# Minibinder design against an ArsR family regulator

The target is an ArsR family transcriptional regulator from Eubacterium.

Target sequence: MITDILKTLSDPTRLRILNLLSHGEMCVCELEYLLGIKQSNLSKHLGILDRNHFIRRNRVNKFVFCQINEEGLHQYDFPGEILSLIQYEEPFCTDEQKYRDYQASPLTCDCLPILLLEDRLKEKRG

Starting binder sequence: GYDEAEELIDEYKENPKKGSALDYAIDILDFYLDEDFETEEEAEKALDFISSALQRIKEIKNQ

In silico complex, binder last:
């Protein structure tokens, strides 16, 4: 339904997810790390994006990878227009800088589950 | 509708720093979230307008 597609793209967090995935596929841990949101919140948004055909999710070994569903994204013109329009806007500029820092770091999907678990344990112990 | 979206574009053009291009883009989409598109033709016309409006916001932002 057209209105479901409009609702999907009217959420800043889902736009941040799509903007990050414009760089290529990412595992769920990478998205969680880069966005700095809770796993349950991210999972909810990924489900909405998948259900509305904006992303695909594939298991590769122990990781789930997300990528743009190009057919869904390009079914209409306006989703691409939104994504191009938000470049260099906050919070997308901050997201982009964190992505570049991540790429320059030794961090990978393999180490992120432990890092994210340690962060969650700090929050609960605090 | 179309008149409200044109007013938002004019408002953005007059003061681009008051809000962000994202906020204006979302506000434009919001005019259509409660719309009951009775035909595919109505939906396609609205989507064409939305794309045009977003492109105009982008042009203002890049000036």
């Amino acid at each position: 339904m057209i209105t479901d597609i409009l609702k999907t793209l009217s959420d800043p967090t889902r736009l941040r997810i799509l903007n990050l995935l414009s760089h290529g596929e990412m595992c769920v841990c990478e998205l969680e790390y880069l966005l700095g949101i809770k796993q349950s919140n991210l999972s909810k948004h990924l489900g909405i994006l998948d259900r509305n055909h904006f992303i695909r999710r594939n298991r590769v070994n122990k990781f789930v990878f997300c990528q743009i569903n190009e057919e869904g994204l390009h079914q209409y013109d306006f989703p691409g227009e939104i994504l191009s329009l938000i470049q260099y806007e906050e919070p997308f500029c901050t997201d982009e800088q964190k992505y570049r820092d991540y790429q320059a770091s030794p961090l990978t999907c393999d180490c992120l589950p432990i890092l994210l678990l340690e962060d969650r344990l700090k929050e609960k112990r605090g | 509708g179309y008149d409200e979206a044109e007013e938002l574009i004019d408002e953005y053009k007059e003061n681009p720093k008051k809000g962000s291009a994202l906020d204006y883009a979302i506000d434009i989409l919001d005019f259509y979230l409660d719309e009951d598109f009775e035909t595919e033709e109505e939906a396609e016309k609205a989507l064409d307008f939305i794309s045009s409006a977003l492109q105009r916001i982008k042009e203002i932002k890049n000036q």

All structures and outcomes described here are computed predictions, unverified by experiment.

Variant 1. Carrying L33I, the design is predicted to bind more strongly than the starting sequence. In a loop of the binder, Ile33 lies against target Leu6 and Lys7, as leucine does. The new contacts are elsewhere: binder Ala25 meets target Leu85, and binder Ile50 meets target Leu6. The beta-branched side chain may therefore help by changing how the helices sit. This variant becomes the reference, the design on which further mutations are made and judged.

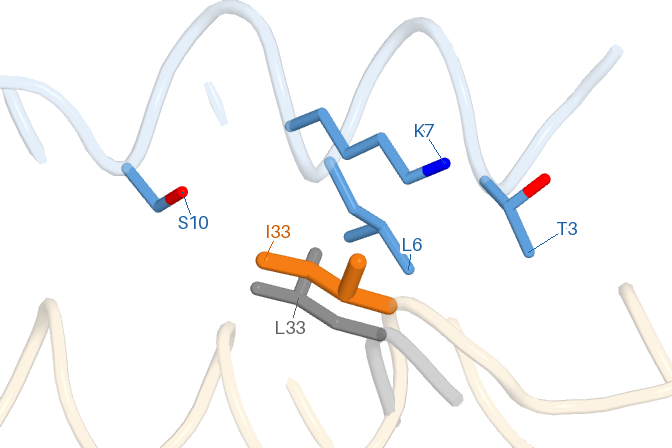
L33I, with the old side chain in gray, the new one in orange, and target Thr3, Leu6, Lys7 and Ser10 in blue. These views use one predicted model apiece and draw its polar contacts as dashes; the text follows the consensus of the predictions, so the two can differ.

Variant 2. Introduced into the reference, A21L is a large setback for predicted binding. Ala21, in binder helix 2, rests on target Leu85 and makes a backbone hydrogen bond to target Glu89. With leucine, the binder cannot be placed reliably on the target, so no contacts are available to explain the loss.

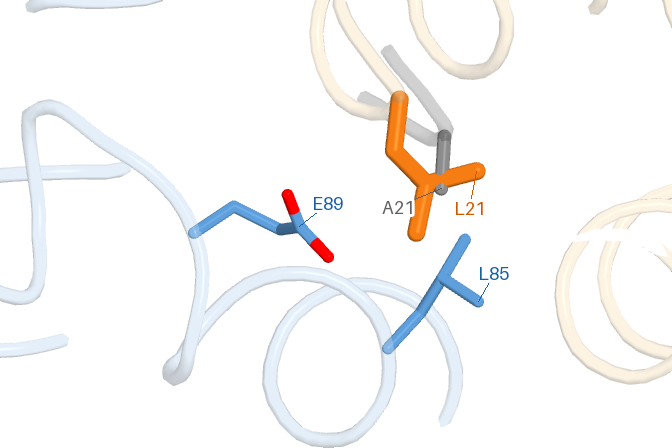
A21L beside target Leu85 and Glu89.

Variant 3. As a result of I33A/E35L/L54K/K58L, much of the modelled affinity is lost, and no dependable complex emerges. In the reference, binder Leu54 covers target Phe78, Glu81, Ile82 and Leu85, a largely hydrophobic patch that probably suits lysine poorly. However, Ala33 also offers less to target Leu6 and Lys7, and Leu58 cannot replace the hydrogen bond from Lys58 to target Ser84. Binder Glu35 only grazes target Thr3. No single mutation can be blamed.

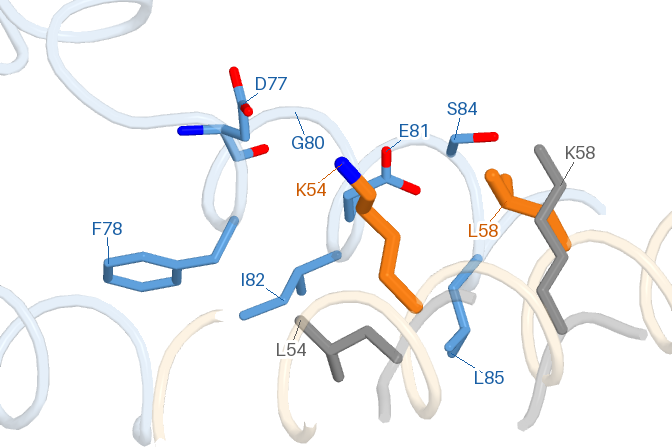
L54K/K58L laid onto the reference pose, with target Asp77, Phe78, Gly80, Glu81, Ile82, Ser84 and Leu85.

Variant 4. The predicted binding outcome for L22M/L29Q/I50V/L54V, compared with the reference, is a large loss. Binder Leu22 normally touches target Ile86 and Phe92, while binder Leu29, Ile50 and Leu54 converge on target Phe78. The variant has no well-defined bound position. A polar glutamine and two shorter valines plausibly loosen this hydrophobic cluster, though the four effects cannot be separated.

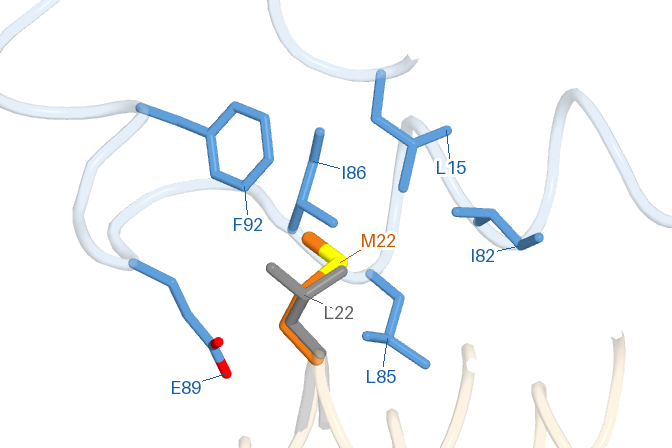
L22M laid onto the reference pose, with target Leu15, Ile82, Leu85, Ile86, Glu89 and Phe92.

Variant 5. With I50L, the design is expected to bind far more weakly than the reference. Ile50, in binder helix 3, fits against target Leu6 and Phe78, whereas leucine leaves the binder's placement uncertain. The two side chains are alike in size and hydrophobicity, which suggests that branching matters here.

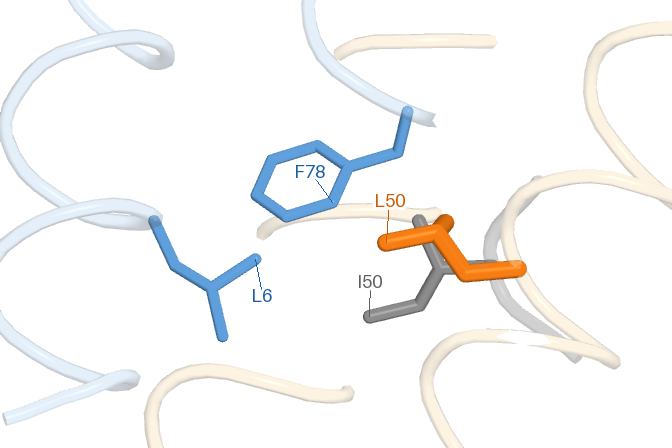
I50L with target Leu6 and Phe78.

Variant 6. In this binder, L22Q is a severe setback for computed binding. Leu22, in binder helix 2, contacts target Ile86 and Phe92 and has a backbone hydrogen bond to target Glu89. Glutamine yields no convincing complex, perhaps because its amide would have to shed water against nonpolar neighbors.

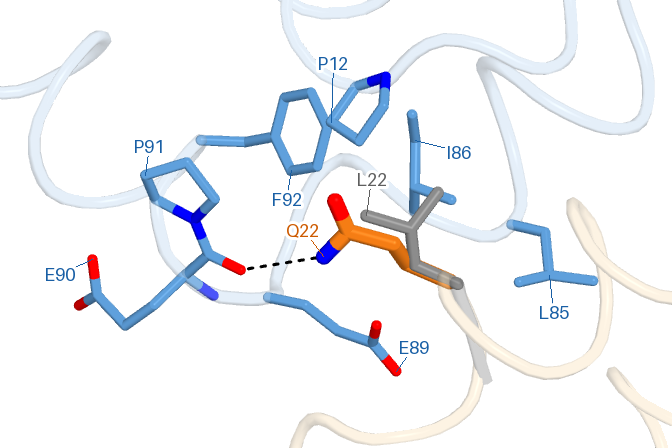
L22Q with target Pro12, Leu85, Ile86, Glu89, Glu90, Pro91 and Phe92.

Variant 7. As a result of D3E, predicted affinity is neither appreciably gained nor lost. Position 3, in binder helix 1, makes no lasting target contact with either residue, and its charge is preserved. The reference keeps Asp3.

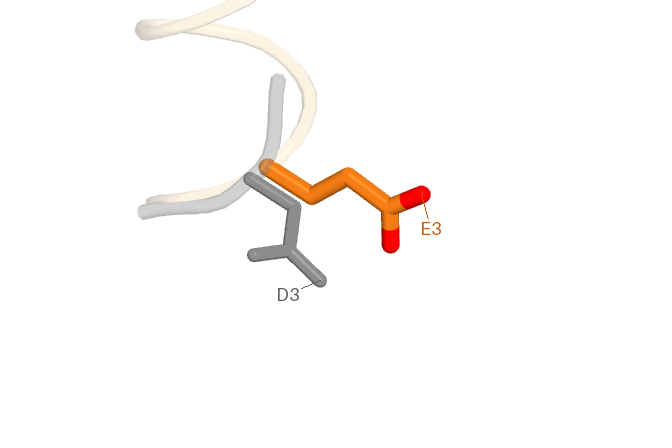
D3E, with no target residue near enough to draw.

Variant 8. Against the reference, the modelled binding outcome for L22A is roughly a wash. Binder Ala22 gives up target Phe92 but retains the contact with Ile86 and the backbone hydrogen bond to Glu89, while binder Ile26 now reaches target Leu15. A small nonpolar residue apparently suffices, but with no advantage to it, Leu22 stays.

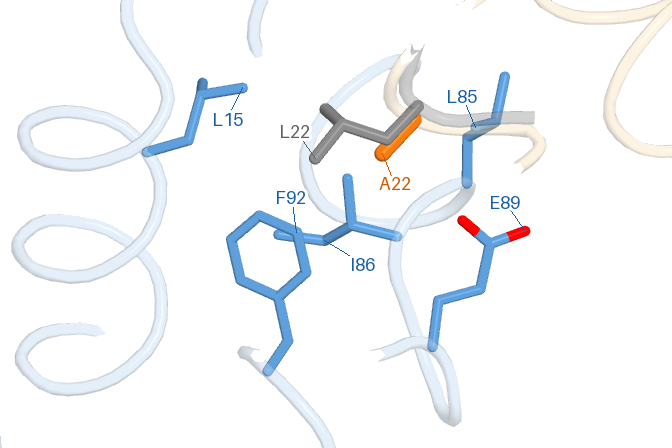
L22A with target Leu15, Leu85, Ile86, Glu89 and Phe92.

Variant 9. Carrying L47K, the design is predicted to be a much weaker binder than the reference. Leu47, in binder helix 3, nestles among target Ile2, Tyr76 and Phe78, and the lysine variant finds no trustworthy fit. The likely cost is burying a charge among aliphatic and aromatic side chains.

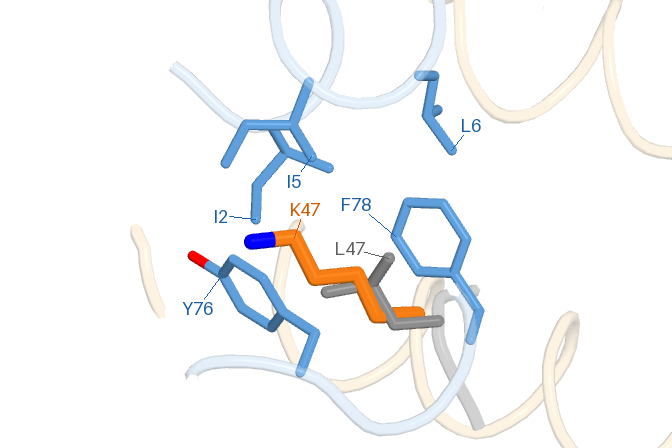
L47K laid onto the reference pose, with target Ile2, Ile5, Leu6, Tyr76 and Phe78.

Variant 10. Introduced into the reference, L22N is a major setback for modelled binding. Leucine's packing against target Ile86 and Phe92 gives way to an unresolved complex. Since alanine is tolerated and both amides are not, polarity seems more damaging at binder position 22 than lost bulk.

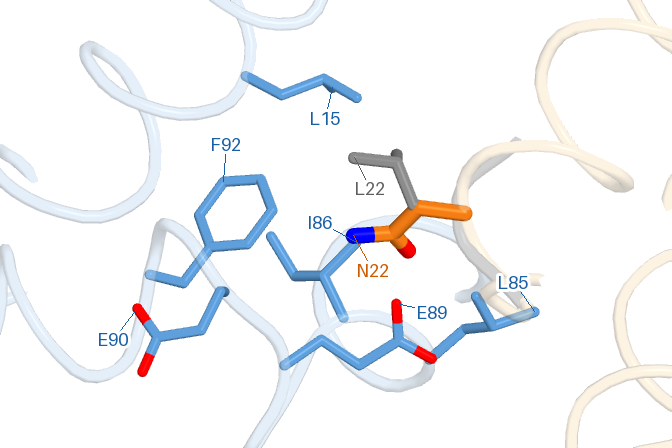
L22N laid onto the reference pose, with target Leu15, Leu85, Ile86, Glu89, Glu90 and Phe92.

Variant 11. Through A21L/F31A/K45E/Q55K, predicted affinity is gained, and this variant becomes the reference. In binder helix 3, Lys55 forms a salt bridge with target Glu81 in place of glutamine's hydrogen bond. Binder Leu21 leans on target Leu85 and Glu89 without alanine's backbone hydrogen bond, and binder positions 31 and 45 have no steady contact before or after. Binder Ser51 trades its hydrogen bond to target Phe78 for packing, while binder Ala25 and Ile33 lose target Leu85 and Leu6, respectively. The salt bridge may contribute but is not isolated. A21L alone fares badly, so its effect evidently depends on the accompanying mutations.

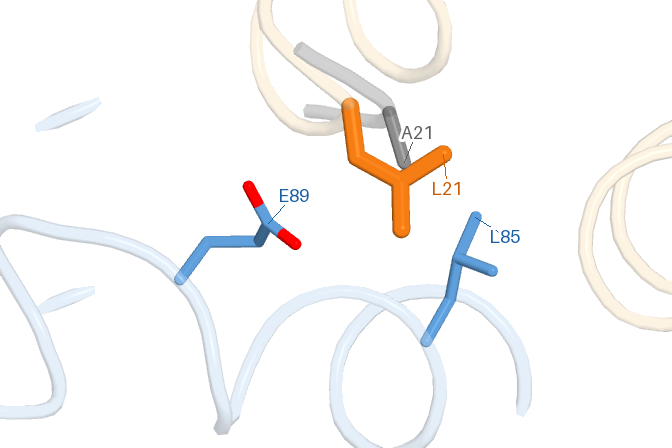
A21L with target Leu85 and Glu89.

Variant 12. The computed binding outcome for D27E, relative to the new reference, is a large loss. Neither residue at this helix 2 position engages the target, so direct contacts do not explain it. Binder Leu21, Leu22 and Ile26 lose target Leu85, Ile86 and Pro12, respectively, while new contacts form with target Asp11, Glu81 and Leu85. This suggests an unfavorable shift of helix 2.

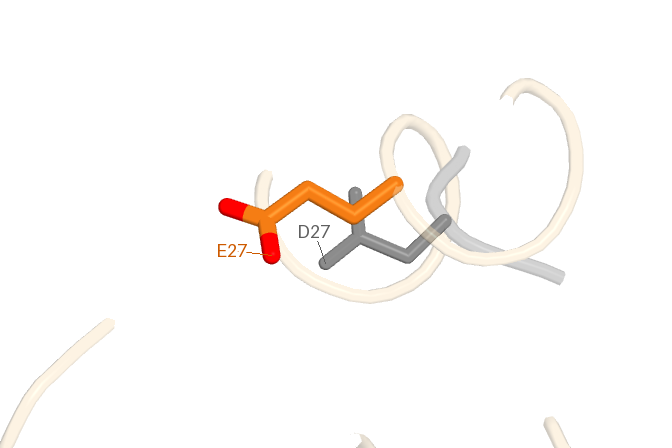
D27E, with no target residue close enough to show.

Variant 13. With E6L, the design is expected to bind much more weakly than the reference. Glu6, in binder helix 1, has no persistent target contact, yet leucine leaves the bound arrangement in doubt. The contacts offer no explanation, although an effect on the binder's own fold is possible.

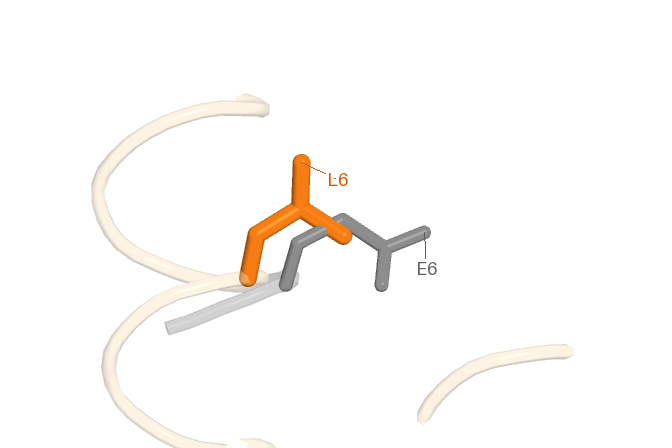
E6L, with no target residue within drawing distance.

Variant 14. Introduced into this binder, Y32F is an improvement for predicted binding and gives the next reference. Both rings at this loop position only brush target Thr3 and Leu6, but neighboring binder Ile33 regains its contact with Leu6. Removing the hydroxyl may let the loop settle better against that hydrophobic side chain.

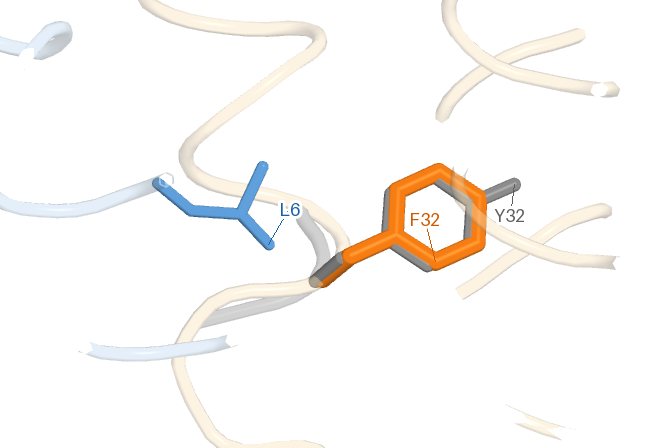
Y32F near target Leu6.

Variant 15. As a result of G19P/A43E/L54I/K61I, modelled affinity falls sharply. At binder position 54, isoleucine keeps target Glu81 and Ile82 but exchanges Phe78 for Leu85, which binder Ile57 loses. Binder Glu43 puts a charge where alanine meets target Ile2. Binder position 19 remains off the interface and position 61 marginal. New contacts from binder Ala25 to target Ile82 and binder Phe37 to target Ile2 do not compensate. The mutations at 43 and 54 are plausible causes, but neither is tested alone.

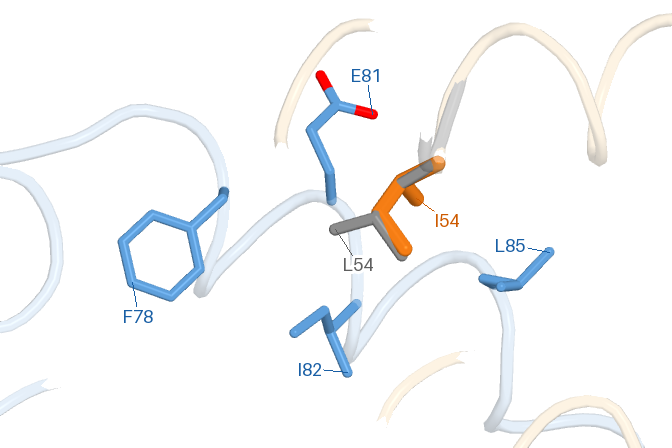
L54I with target Phe78, Glu81, Ile82 and Leu85.

Variant 16. For L21K/L29H/D30Y/S51N, the predicted binding outcome is a heavy loss against the reference, with no credible docked structure. Histidine brings polarity where binder Leu29 meets target Leu9, Ser10, Phe78 and Ile82, and tyrosine replaces binder Asp30, a hydrogen bond partner of Ser10. Lysine adds charge beside target Leu85, and asparagine adds bulk beside target Phe78. Any of these could contribute.

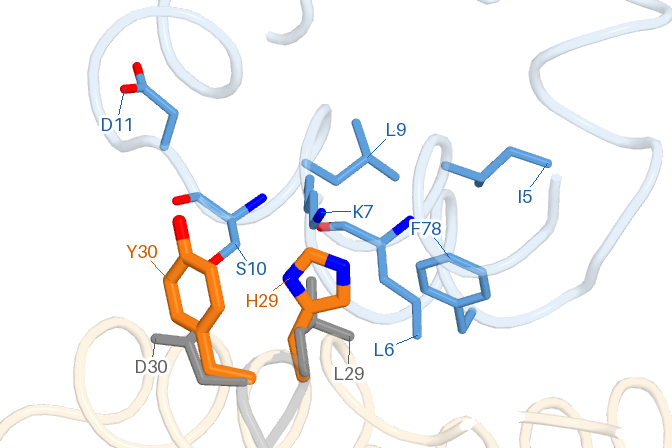
L29H/D30Y laid onto the reference pose, with target Ile5, Leu6, Lys7, Leu9, Ser10, Asp11 and Phe78.

Variant 17. Carrying L29F, the design is predicted to bind more weakly than the reference. The ring, in binder helix 2, keeps leucine's contacts with target Leu9, Ser10, Phe78 and Ile82 and adds Leu6. Hydrogen bonds to target Tyr76 and Glu81 appear elsewhere, but binder Leu21, Leu22 and Ile26 lose target Leu85, Ile86 and Pro12. The same losses accompany D27E, suggesting that the seating of helix 2 matters more than the added contacts.

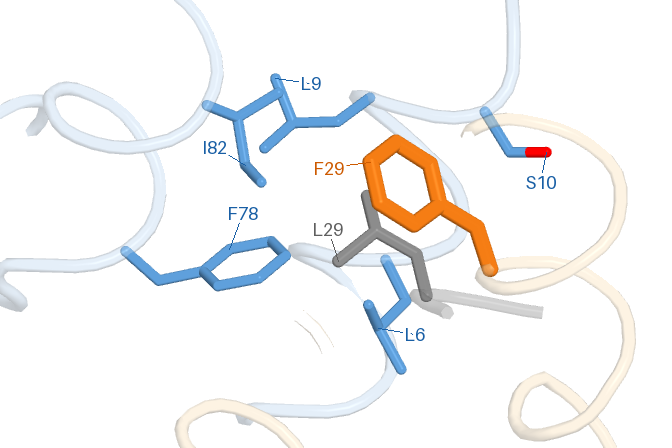
L29F with target Leu6, Leu9, Ser10, Phe78 and Ile82.

Variant 18. Placed in the reference, E44Y is a large setback for computed binding. Glu44, in binder helix 3, has no regular target partner, whereas tyrosine lies against target Tyr76. This added aromatic contact does not account for the result.

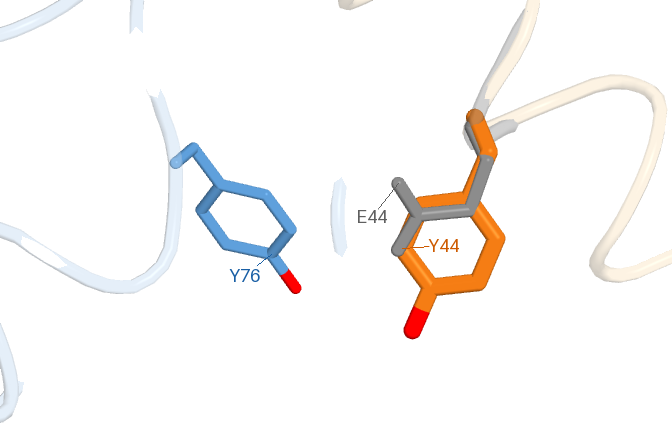
E44Y beside target Tyr76.

Variant 19. As a result of L21M, predicted affinity declines. Like leucine, binder Met21 touches target Leu85 and Glu89, and binder residues 21 and 22 gain backbone hydrogen bonds to Glu89. Binder Ala25 and Leu54 also add packing, but binder Leu22 loses target Pro12 and binder Lys58 loses target Leu85. These mixed changes give no clear cause.

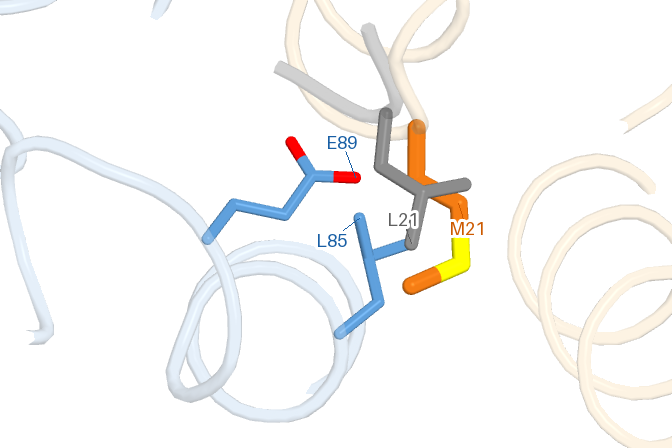
L21M with target Leu85 and Glu89.

The best design overall is variant 14. It carries A21L/F31A/Y32F/L33I/K45E/Q55K and is predicted to bind far better than the starting binder, with a confidently modelled interface.

Final binder sequence: GYDEAEELIDEYKENPKKGSLLDYAIDILDAFIDEDFETEEEAEEALDFISSALKRIKEIKNQ

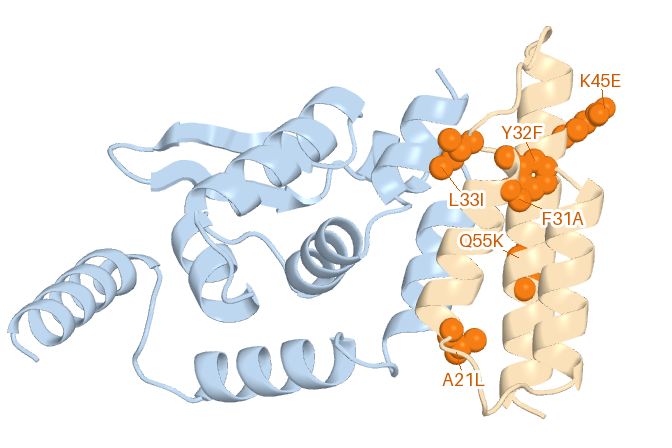
The final complex, with the target in pale blue, the binder in pale orange, and side chains that differ from the start as orange spheres.

The predictions favor a closely fitted aliphatic face on binder helices 2 and 3. Binder Leu29, Leu47, Ile50 and Leu54 surround target Phe78 and extend to target Ile2, Leu6, Leu9, Tyr76 and Ile82. On one flank, binder Leu21 and Ile57 cover target Leu85, binder Ile26 meets target Pro12, and binder position 22 needs a nonpolar residue, leucine or alanine, against target Ile86. On the other, near target Leu6, the binder loop does better with Phe32 and Ile33. Polar contacts join binder Asp30, Lys55 and Lys58 to target Ser10, Glu81 and Ser84, respectively, though none is tested alone. Leu21 and Lys55 are favored as a set with Ala31 and Glu45.

The predictions argue against amides at binder position 22, lysine at 47, phenylalanine at 29, leucine at 50 and methionine at 21. They also disfavor E6L, D27E and E44Y, so a position with no target contact is not necessarily free to change. Overall, they favor preserving the shape of the hydrophobic face over adding bulk to reach more of the target.